Editing an antibody against the mRNA interferase MazF

The starting design is an antibody Fv that sits against several strands and neighboring loops of the mRNA interferase MazF from Asanoa. Every structure and outcome here is computed, and none comes from a binding experiment.

Target: MRAGTLYIADLGERHIRGAEQVGRRPVLIVHSHDYARIPNLALICPLTSTNRGVPNHVPLVPDAENGLRTPCFVMTEQIRAIDLGYLHRQVGRIGNAVLAEVLTILTERLIARR

Starting design: VH: QVQLQESGPGLVKPSETLSLTCTVSGFSIKNAELHWVRQAPGKGLEWLGVILYNGMAYYNTPFTSRLTISVDTSKNQFSLKLSSVTAADTAVYYCARIYKIGFDHWGQGTLVTVSS VL: EIVLTQSPDFQSVTPKEKVTITCRASQSVDSKLHWYQQKPDQSPKLLIKHASTLESGIPSRFSGSGSGTDFTLTINSLEAEDAATYYCQQDDGFPLTFGQGTKLEIK

Computed backbone of the complex, before any changes:
């Protein structure tokens, strides 16, 4: 399971508080290969079809490689770990340039820097 | 009580559009996948496609140019439109869900015949 | 596309005997392989999910095994109502696919 891969995942129900994305939806794998040392976990960002116009939502344009049918957005602020049992089917892969943009936001804009 | 029920015309003329609706109840569609599966007379099961609550859909390869699946969350309905039909599209059409794992609930199925 | 090939296509069996149906995937599907029963003029019915987990309400004479590419559905002590067509199905990736089916008849 490589970074840049899209999966259908089950993110649970509304009993989760706040603004967290829930329900069965596409997610983007963002964990490094070395993260796989933690058994049964994947680090993911959910996708949304809603354009909220914020800089931390990275647009994805549908193409044959990513398998998307409509424009979507990667919600980098919604990053979370989930059990691998909640990942169901592979959808496709995003391009390296878009993946690099997502990873830059995660490392430089959302995580504290020294 | 989970229920899925197909509705729509049973007879469609060649070259026209086959249109079906599935009405669902007894579960949260937010946590489910809503699928269409068909079965030609005397043949096996053929997966057509799926729609998620957020409107994202995925189609089986032979149908990508002809098939549209949509969802109306206010009516608890999802639909299938298959354009440019031929006799090869004659089948029983099922709607089905995947809630956690597997097609655990199916509609009754509706026969659609494509005939002049 | 992941092709599922079932064996046999057809089997005529005696009540109370053990029946084994196999499903082979063209590539690994891990344990994302499910089994369905379909009686004439009825919708398919989920029997086994994730290769070996019995669906609620399904009699314990049904069991499933396997992982990767080779899977087996077993009916211990066949009953008359088990006459049906059985399908395997994978959902490891798109498109979802079914095996061609195995028809069981009672002698």
């Amino acid at each position: 399971m490589r970074a840049g891969t899209l999966y259908i995942a089950d993110l649970g129900e509304r009993h989760i508080r706040g603004a967290e994305q829930v329900g069965r939806r596409p997610v983007l794998i963002v964990h490094s290969h070395d993260y796989a040392r933690i058994p049964n976990l994947a680090l993911i960002c959910p996708l949304t079809s809603t354009n909220r116009g914020v800089p931390n939502h990275v647009p994805l344009v549908p193409d044959a490689e990513n398998g998307l049918r409509t424009p979507c957005f990667v919600m980098t602020e919604q990053i979370r770990a989930i059990d691998l049992g909640y990942l169901h089917r592979q959808v496709g892969r995003i391009g390296n340039a878009v993946l690099a943009e997502v990873l830059t936001i995660l490392t430089e804009r959302l995580i504290a820097r020294r | 009580q989970v229920q899925l029920q197909e509705s729509g015309p049973g007879l469609v003329k060649p070259s026209e559009t086959l249109s079906l609706t599935c009405t669902v109840s007894g579960f949260s569609i937010k946590n489910a996948e809503l699928h269409w599966v068909r079965q030609a007379p005397g043949k096996g099961l053929e997966w057509l496609g799926v729609i998620l609550y957020n409107g994202m859909a995925y189609y089986n390869t032979p149908f990508t140019s002809r098939l549209t699946i949509s969802v109306d969350t206010s009516k608890n309905q999802f639909s299938l439109k298959l354009s440019s039909v031929t006799a090869a599209d004659t089948a029983v059409y099922y709607c089905a869900r995947i809630y956690k794992i597997g097609f655990d609930h199916w509609g009754q199925g509706t026969l659609v015949t494509v005939s002049s | 596309e992941i092709v599922l090939t079932q064996s046999p296509d057809f089997q005529s069996v005696t009540p109370k005997e053990k029946v084994t149906i196999t499903c082979r995937a063209s590539q690994s599907v891990d344990s994302k392989l499910h089994w369905y029963q379909q009686k004439p003029d009825q919708s398919p019915k989920l029997l086994i999910k994730h290769a070996s987990t019995l669906e609620s309400g399904i009699p314990s004479r049904f069991s499933g095994s396997g992982s990767g590419t080779d899977f087996t559905l077993t009916i211990n002590s066949l009953e008359a109502e088990d006459a049906a067509t059985y399908y395997c199905q994978q959902d490891d990736g798109f498109p979802l696919t079914f095996g061609q089916g195995t028809k069981l008849e009672i002698k």

Antibody residues carry H: for the heavy chain or L: for the light chain and are numbered sequentially along each. Target residues have no prefix.

H:E33 forms salt bridges with R24 and R89, and L:D91 also pairs with R89. Around these charges, H:M56, H:Y58 and L:F94 cover the nonpolar residues I8, P26, C72 and V91. Each design is compared with the parent sequence, meaning the best one so far.

1. What happens with H:E33Q and L:K32T? The glutamate bridges R24 and R89, while the lysine hydrogen-bonds to the backbone of H88. Result: The design ranks far worse and has no reliable pose. Glutamine keeps the shape of glutamate without its charge, so lost salt bridges are a plausible cause, though the light-chain edit may contribute.

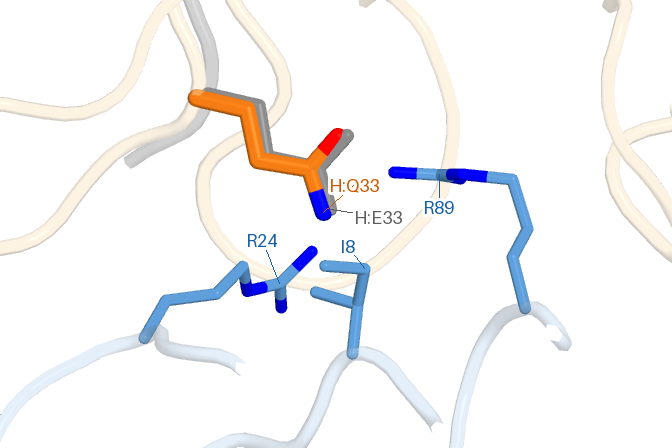
H:E33Q overlaid on the parent pose near I8, R24 and R89, with the old side chain gray, the new one orange and target residues blue. Here and below, any dashes link polar atoms that lie close in one sampled model; the text counts only contacts that most of the models share.

2. How do H:Y58D and L:F94M fare? Both original rings rest against I8 and V91, and L:F94 also lies against R89. Result: The calculation strongly disfavors the pair and cannot place the antibody with confidence. Removing both rings while adding a charge may leave this nonpolar patch poorly covered.

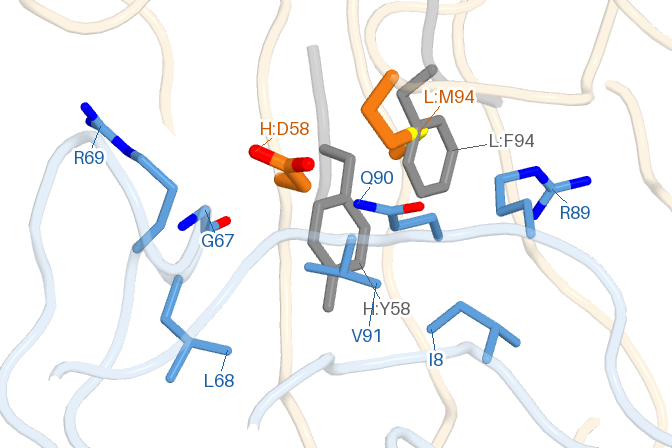
H:Y58D and L:F94M with target residues including I8, R89 and V91.

3. What about H:I98Y with L:D91E? The isoleucine grazes R24 and R89, and the aspartate forms a salt bridge with R89. Result: This design underperforms badly in silico. Its placement is uncertain, but both side chains grow, which could crowd R89 even though the negative charge remains.

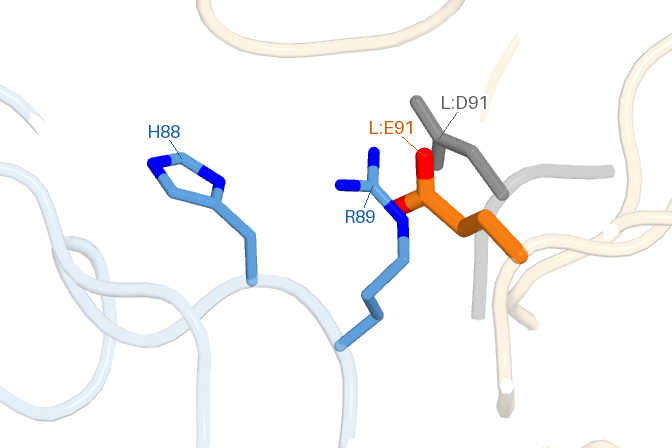
L:D91E beside target residues H88 and R89.

4. What do H:Y99R and L:L96F do? H:Y99 hydrogen-bonds to R24 through its backbone, and L:L96 leans on R89. Result: By the score, the design is far inferior, and no dependable pose emerges. The new arginine may repel R24, or the phenylalanine may fit poorly against R89.

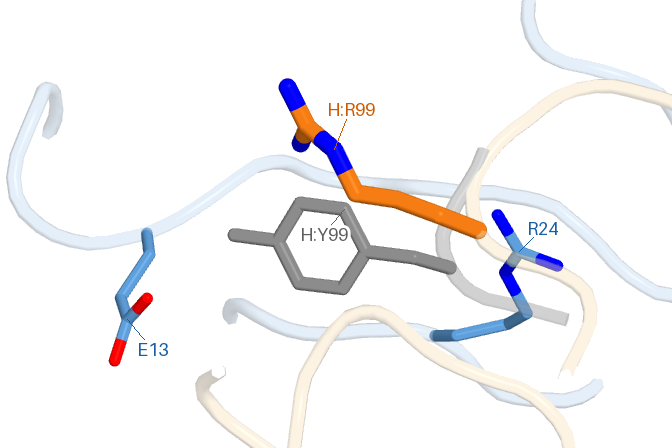
H:Y99R near E13 and R24.

5. Where do H:E33D and H:K100R rank? H:E33 pairs with R24 and R89, and the backbone of H:K100 bonds to R24. Result: They rank far worse than the parent sequence, with no clear binding arrangement. Both edits preserve charge, which points to geometry: aspartate may be too short to reach both partners, or the new arginine too bulky.

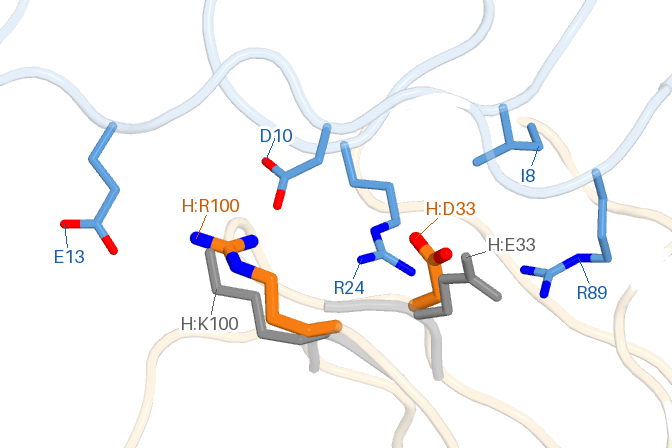
H:E33D and H:K100R overlaid on the parent pose near D10, E13, R24 and R89.

6. What follows from H:L52G and L:F94W? The leucine lightly contacts I8 and R24 through P26, while the phenylalanine sits against I8, R89 and V91. Result: The pair is heavily disfavored by the calculation, and its contacts cannot be trusted. Glycine could loosen CDR-H2, and tryptophan could overfill the space beside R89.

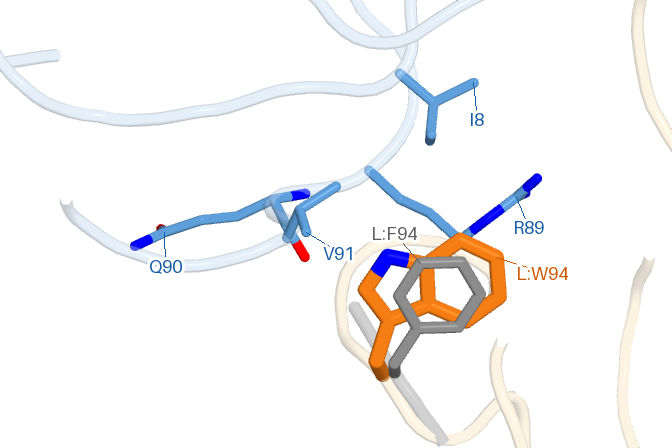
L:F94W overlaid on the parent pose beside I8, R89, Q90 and V91.

7. How does the interface respond to H:E33R and L:K32F? The old residues provide salt bridges to R24 and R89 and a hydrogen bond to the H88 backbone, respectively. Result: In silico, the design underperforms by a wide margin and finds no convincing pose. An arginine facing two target arginines probably repels them, and phenylalanine cannot replace the lysine's hydrogen bond.

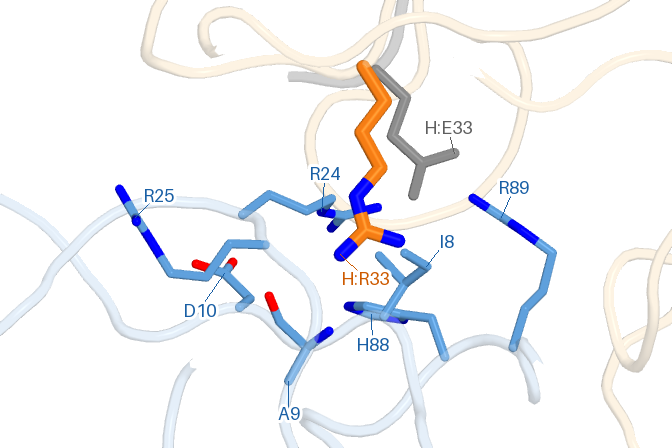
H:E33R overlaid on the parent pose near D10, R24 and R89.

8. What comes of H:Y58L and L:G93P? The tyrosine covers I8 and V91, and the glycine just reaches R89. Result: The design ranks worse. Without a reliable pose the cause is unclear, although proline might distort CDR-L3 next to L:F94.

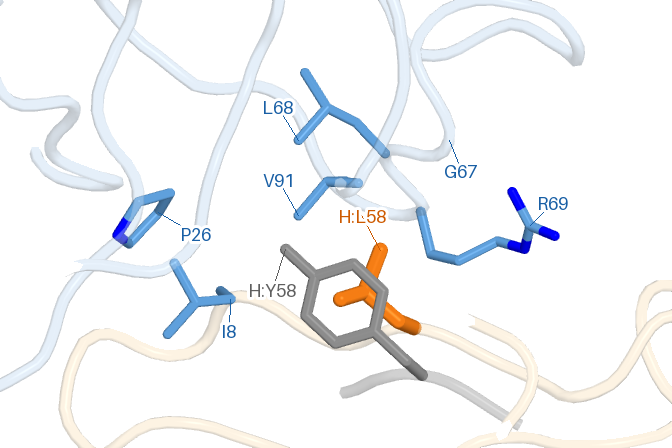
H:Y58L among I8, P26, G67 and V91.

9. What is the effect of H:N54E and L:D30S? The asparagine brushes R25, P26 and S49, while the aspartate has no consistent target contact. Result: The design outperforms the parent sequence in silico, and both edits are carried forward. H:E54 forms a salt bridge with R25 and hydrogen bonds with T48 and S49, including the S49 backbone. A longer, negative side chain suits this cluster of positive charge and hydrogen-bond donors. It is the likelier source of the gain, though neither edit is tested alone.

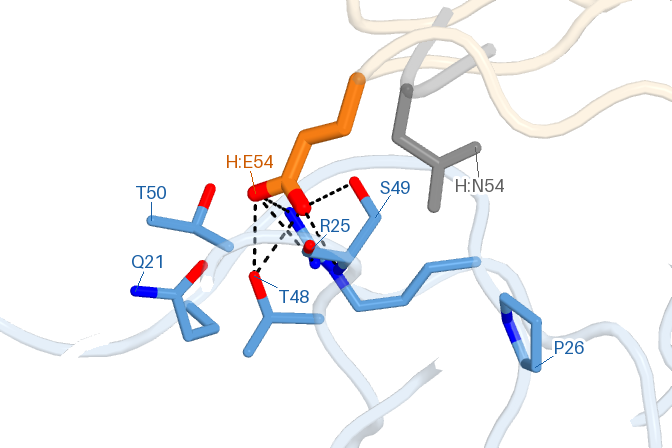
H:N54E beside R25, P26, T48 and S49.

10. How do H:Y53H and H:Y58N compare with the parent sequence? H:Y53 skims R25, and H:Y58 now rests on V91. Result: The calculation favors the pair, so both edits stay. H:H53 lightly contacts R24 and R25, and H:N58 grazes G67. Elsewhere, H:L52 and H:E54 settle against R25 and the L:D91 backbone bonds to R89, while L:D92 loses a backbone bond to Q90. The smaller side chains may let CDR-H2 seat more closely.

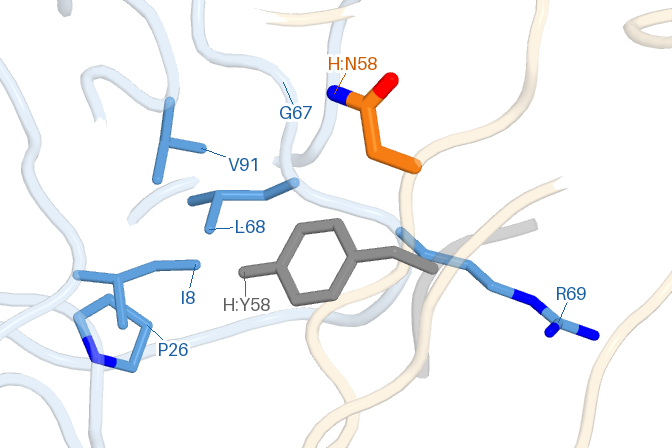
H:Y58N with G67, L68, R69 and V91.

11. What changes with H:L52Y and H:H53W? The leucine lies against R25 and P26, and the histidine brushes R24 and R25. Result: The design is inferior by the score and is dropped. H:Y52 contacts I8 and hydrogen-bonds to R89, H:W53 only skims V22 through R25, and L:D92 regains its bond to Q90. These additions may not repay the lost packing against R25 and P26.

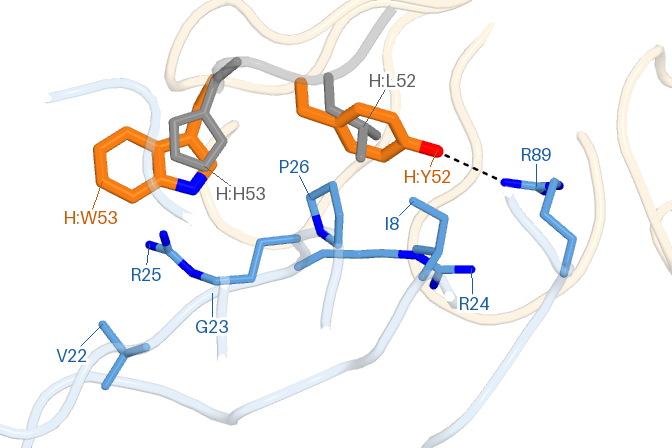
H:L52Y and H:H53W near I8, R24, R25, P26 and R89.

12. What do H:E33N and H:Y59L bring? H:E33 still bridges R24 and R89, while H:Y59 makes only glancing contact with R69. Result: The design ranks far worse, with its position on the target unresolved. Asparagine is shorter than glutamate and neutral, so the missing salt bridges are again the main suspect.

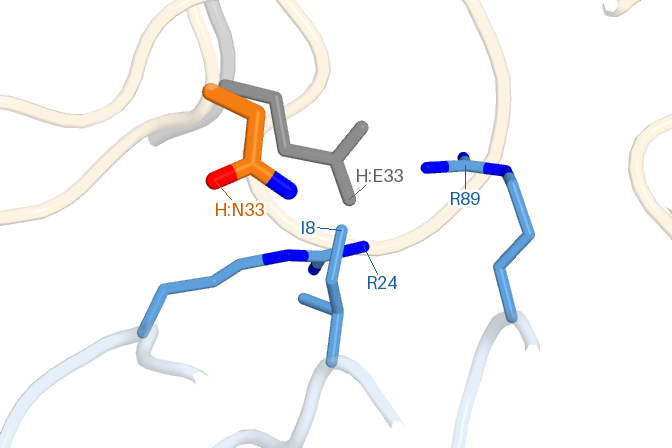
H:E33N overlaid on the parent pose beside I8, R24 and R89.

13. How does the design fare with H:Y59Q and H:I98Q? The tyrosine grazes R69, and the isoleucine grazes R24 and R89. Result: It ranks about level, and the parent sequence stays. H:Q98 hydrogen-bonds to R89, while H:Q59 remains marginal. Backbone bonds appear from H:A57 to T70 and from L:D92 to Q90, but H:E54 loses its packing against R25 and L:D91 its backbone bond to R89. The gains and losses may cancel.

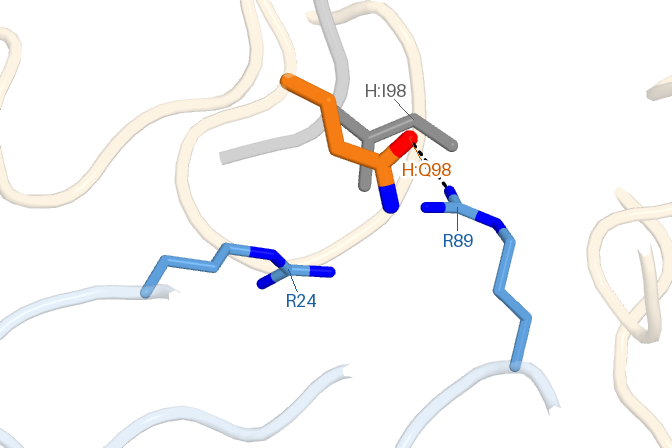
H:I98Q beside R24 and R89.

14. What about H:E54N with H:N58S? The glutamate engages R25, T48 and S49, and the asparagine just reaches G67. Result: The calculation strongly disfavors this design and yields no trustworthy pose. Losing the salt bridge to R25 probably matters. However, the starting design also has H:N54, so the serine or the other accumulated edits may play a part.

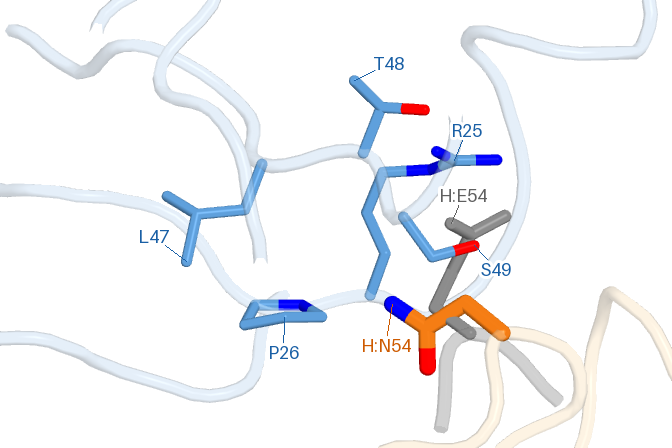
H:E54N near R25, T48 and S49.

15. Where do H:K30T and H:G55N lead? H:K30 shares a backbone-to-backbone hydrogen bond with R24, and H:G55 brushes T70. Result: The design is superior by the score and becomes the parent sequence. Both positions keep their contacts. L:D92 recovers its bond to Q90, while H:E54 packing against R25 and the L:D91 backbone bond to R89 disappear. These shifts do not clearly explain the gain, though shedding a positive charge near an arginine-rich surface may help.

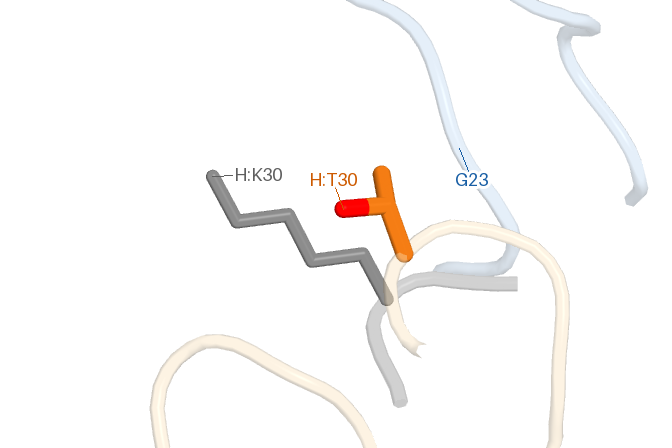
H:K30T next to G23.

16. What happens with L:G93D and L:L96V? The glycine lightly contacts R89 and Q90, and the leucine presses against R89. Result: The pair greatly underperforms in silico and is discarded. Neither new residue holds a target contact, H:N31 loses its hold on E13, and H:Y99 loses its bond to R24. Such distant losses suggest that altering CDR-L3 shifts the whole antibody.

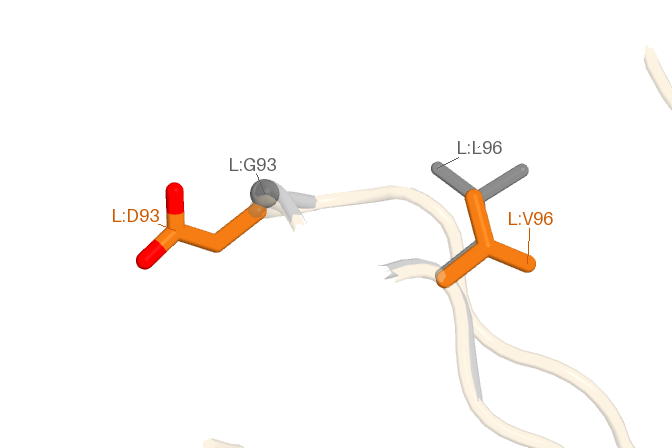
L:G93D and L:L96V, with the parent antibody overlaid on the new pose and no target residue close enough to draw.

Design 15 is the best overall, ranking far better than the start, with a confidently predicted interface. It carries H:K30T, H:Y53H, H:N54E, H:G55N, H:Y58N and L:D30S.

Final design: VH: QVQLQESGPGLVKPSETLSLTCTVSGFSITNAELHWVRQAPGKGLEWLGVILHENMANYNTPFTSRLTISVDTSKNQFSLKLSSVTAADTAVYYCARIYKIGFDHWGQGTLVTVSS VL: EIVLTQSPDFQSVTPKEKVTITCRASQSVSSKLHWYQQKPDQSPKLLIKHASTLESGIPSRFSGSGSGTDFTLTINSLEAEDAATYYCQQDDGFPLTFGQGTKLEIK

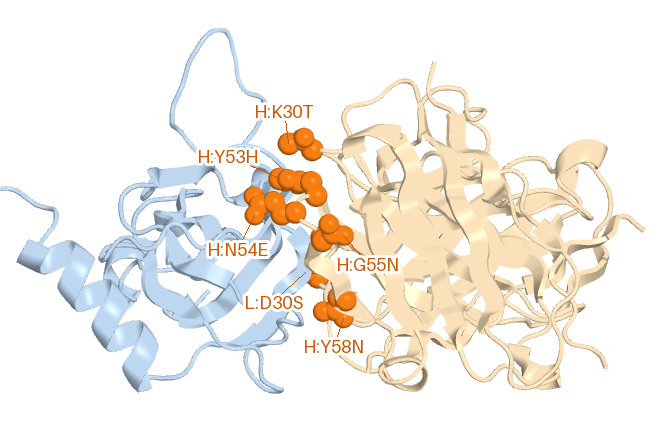
The final complex, with MazF pale blue, the antibody pale orange and side chains that differ from the start as orange spheres.

The predictions favor a binder that meets this target's arginines with well-placed acids: H:E33 for R24 and R89, L:D91 for R89, and H:E54 for R25 and the polar T48 and S49. Every design replacing H:E33 ranks far worse, even with aspartate, although each also carries another edit.

Around these charges, the favored designs keep nonpolar side chains: H:M56 against P26, L:F94 against R89 and V91, and L:L96 against R89. Hydrogen bonds complete the interface, from H:N31 to E13, L:K32 to H88, the L:D92 backbone to Q90, and the backbones of H:T30, H:Y99 and H:K100 to R24. Position H:58 need not be aromatic, since its asparagine bonds to the G67 backbone in the final model.

Because all edits come in pairs, individual blame remains tentative. Still, the predictions argue against adding positive charge near R24, resizing H:L52 or the CDR-L3 residues around R89, and assuming that an extra acid helps wherever it is placed.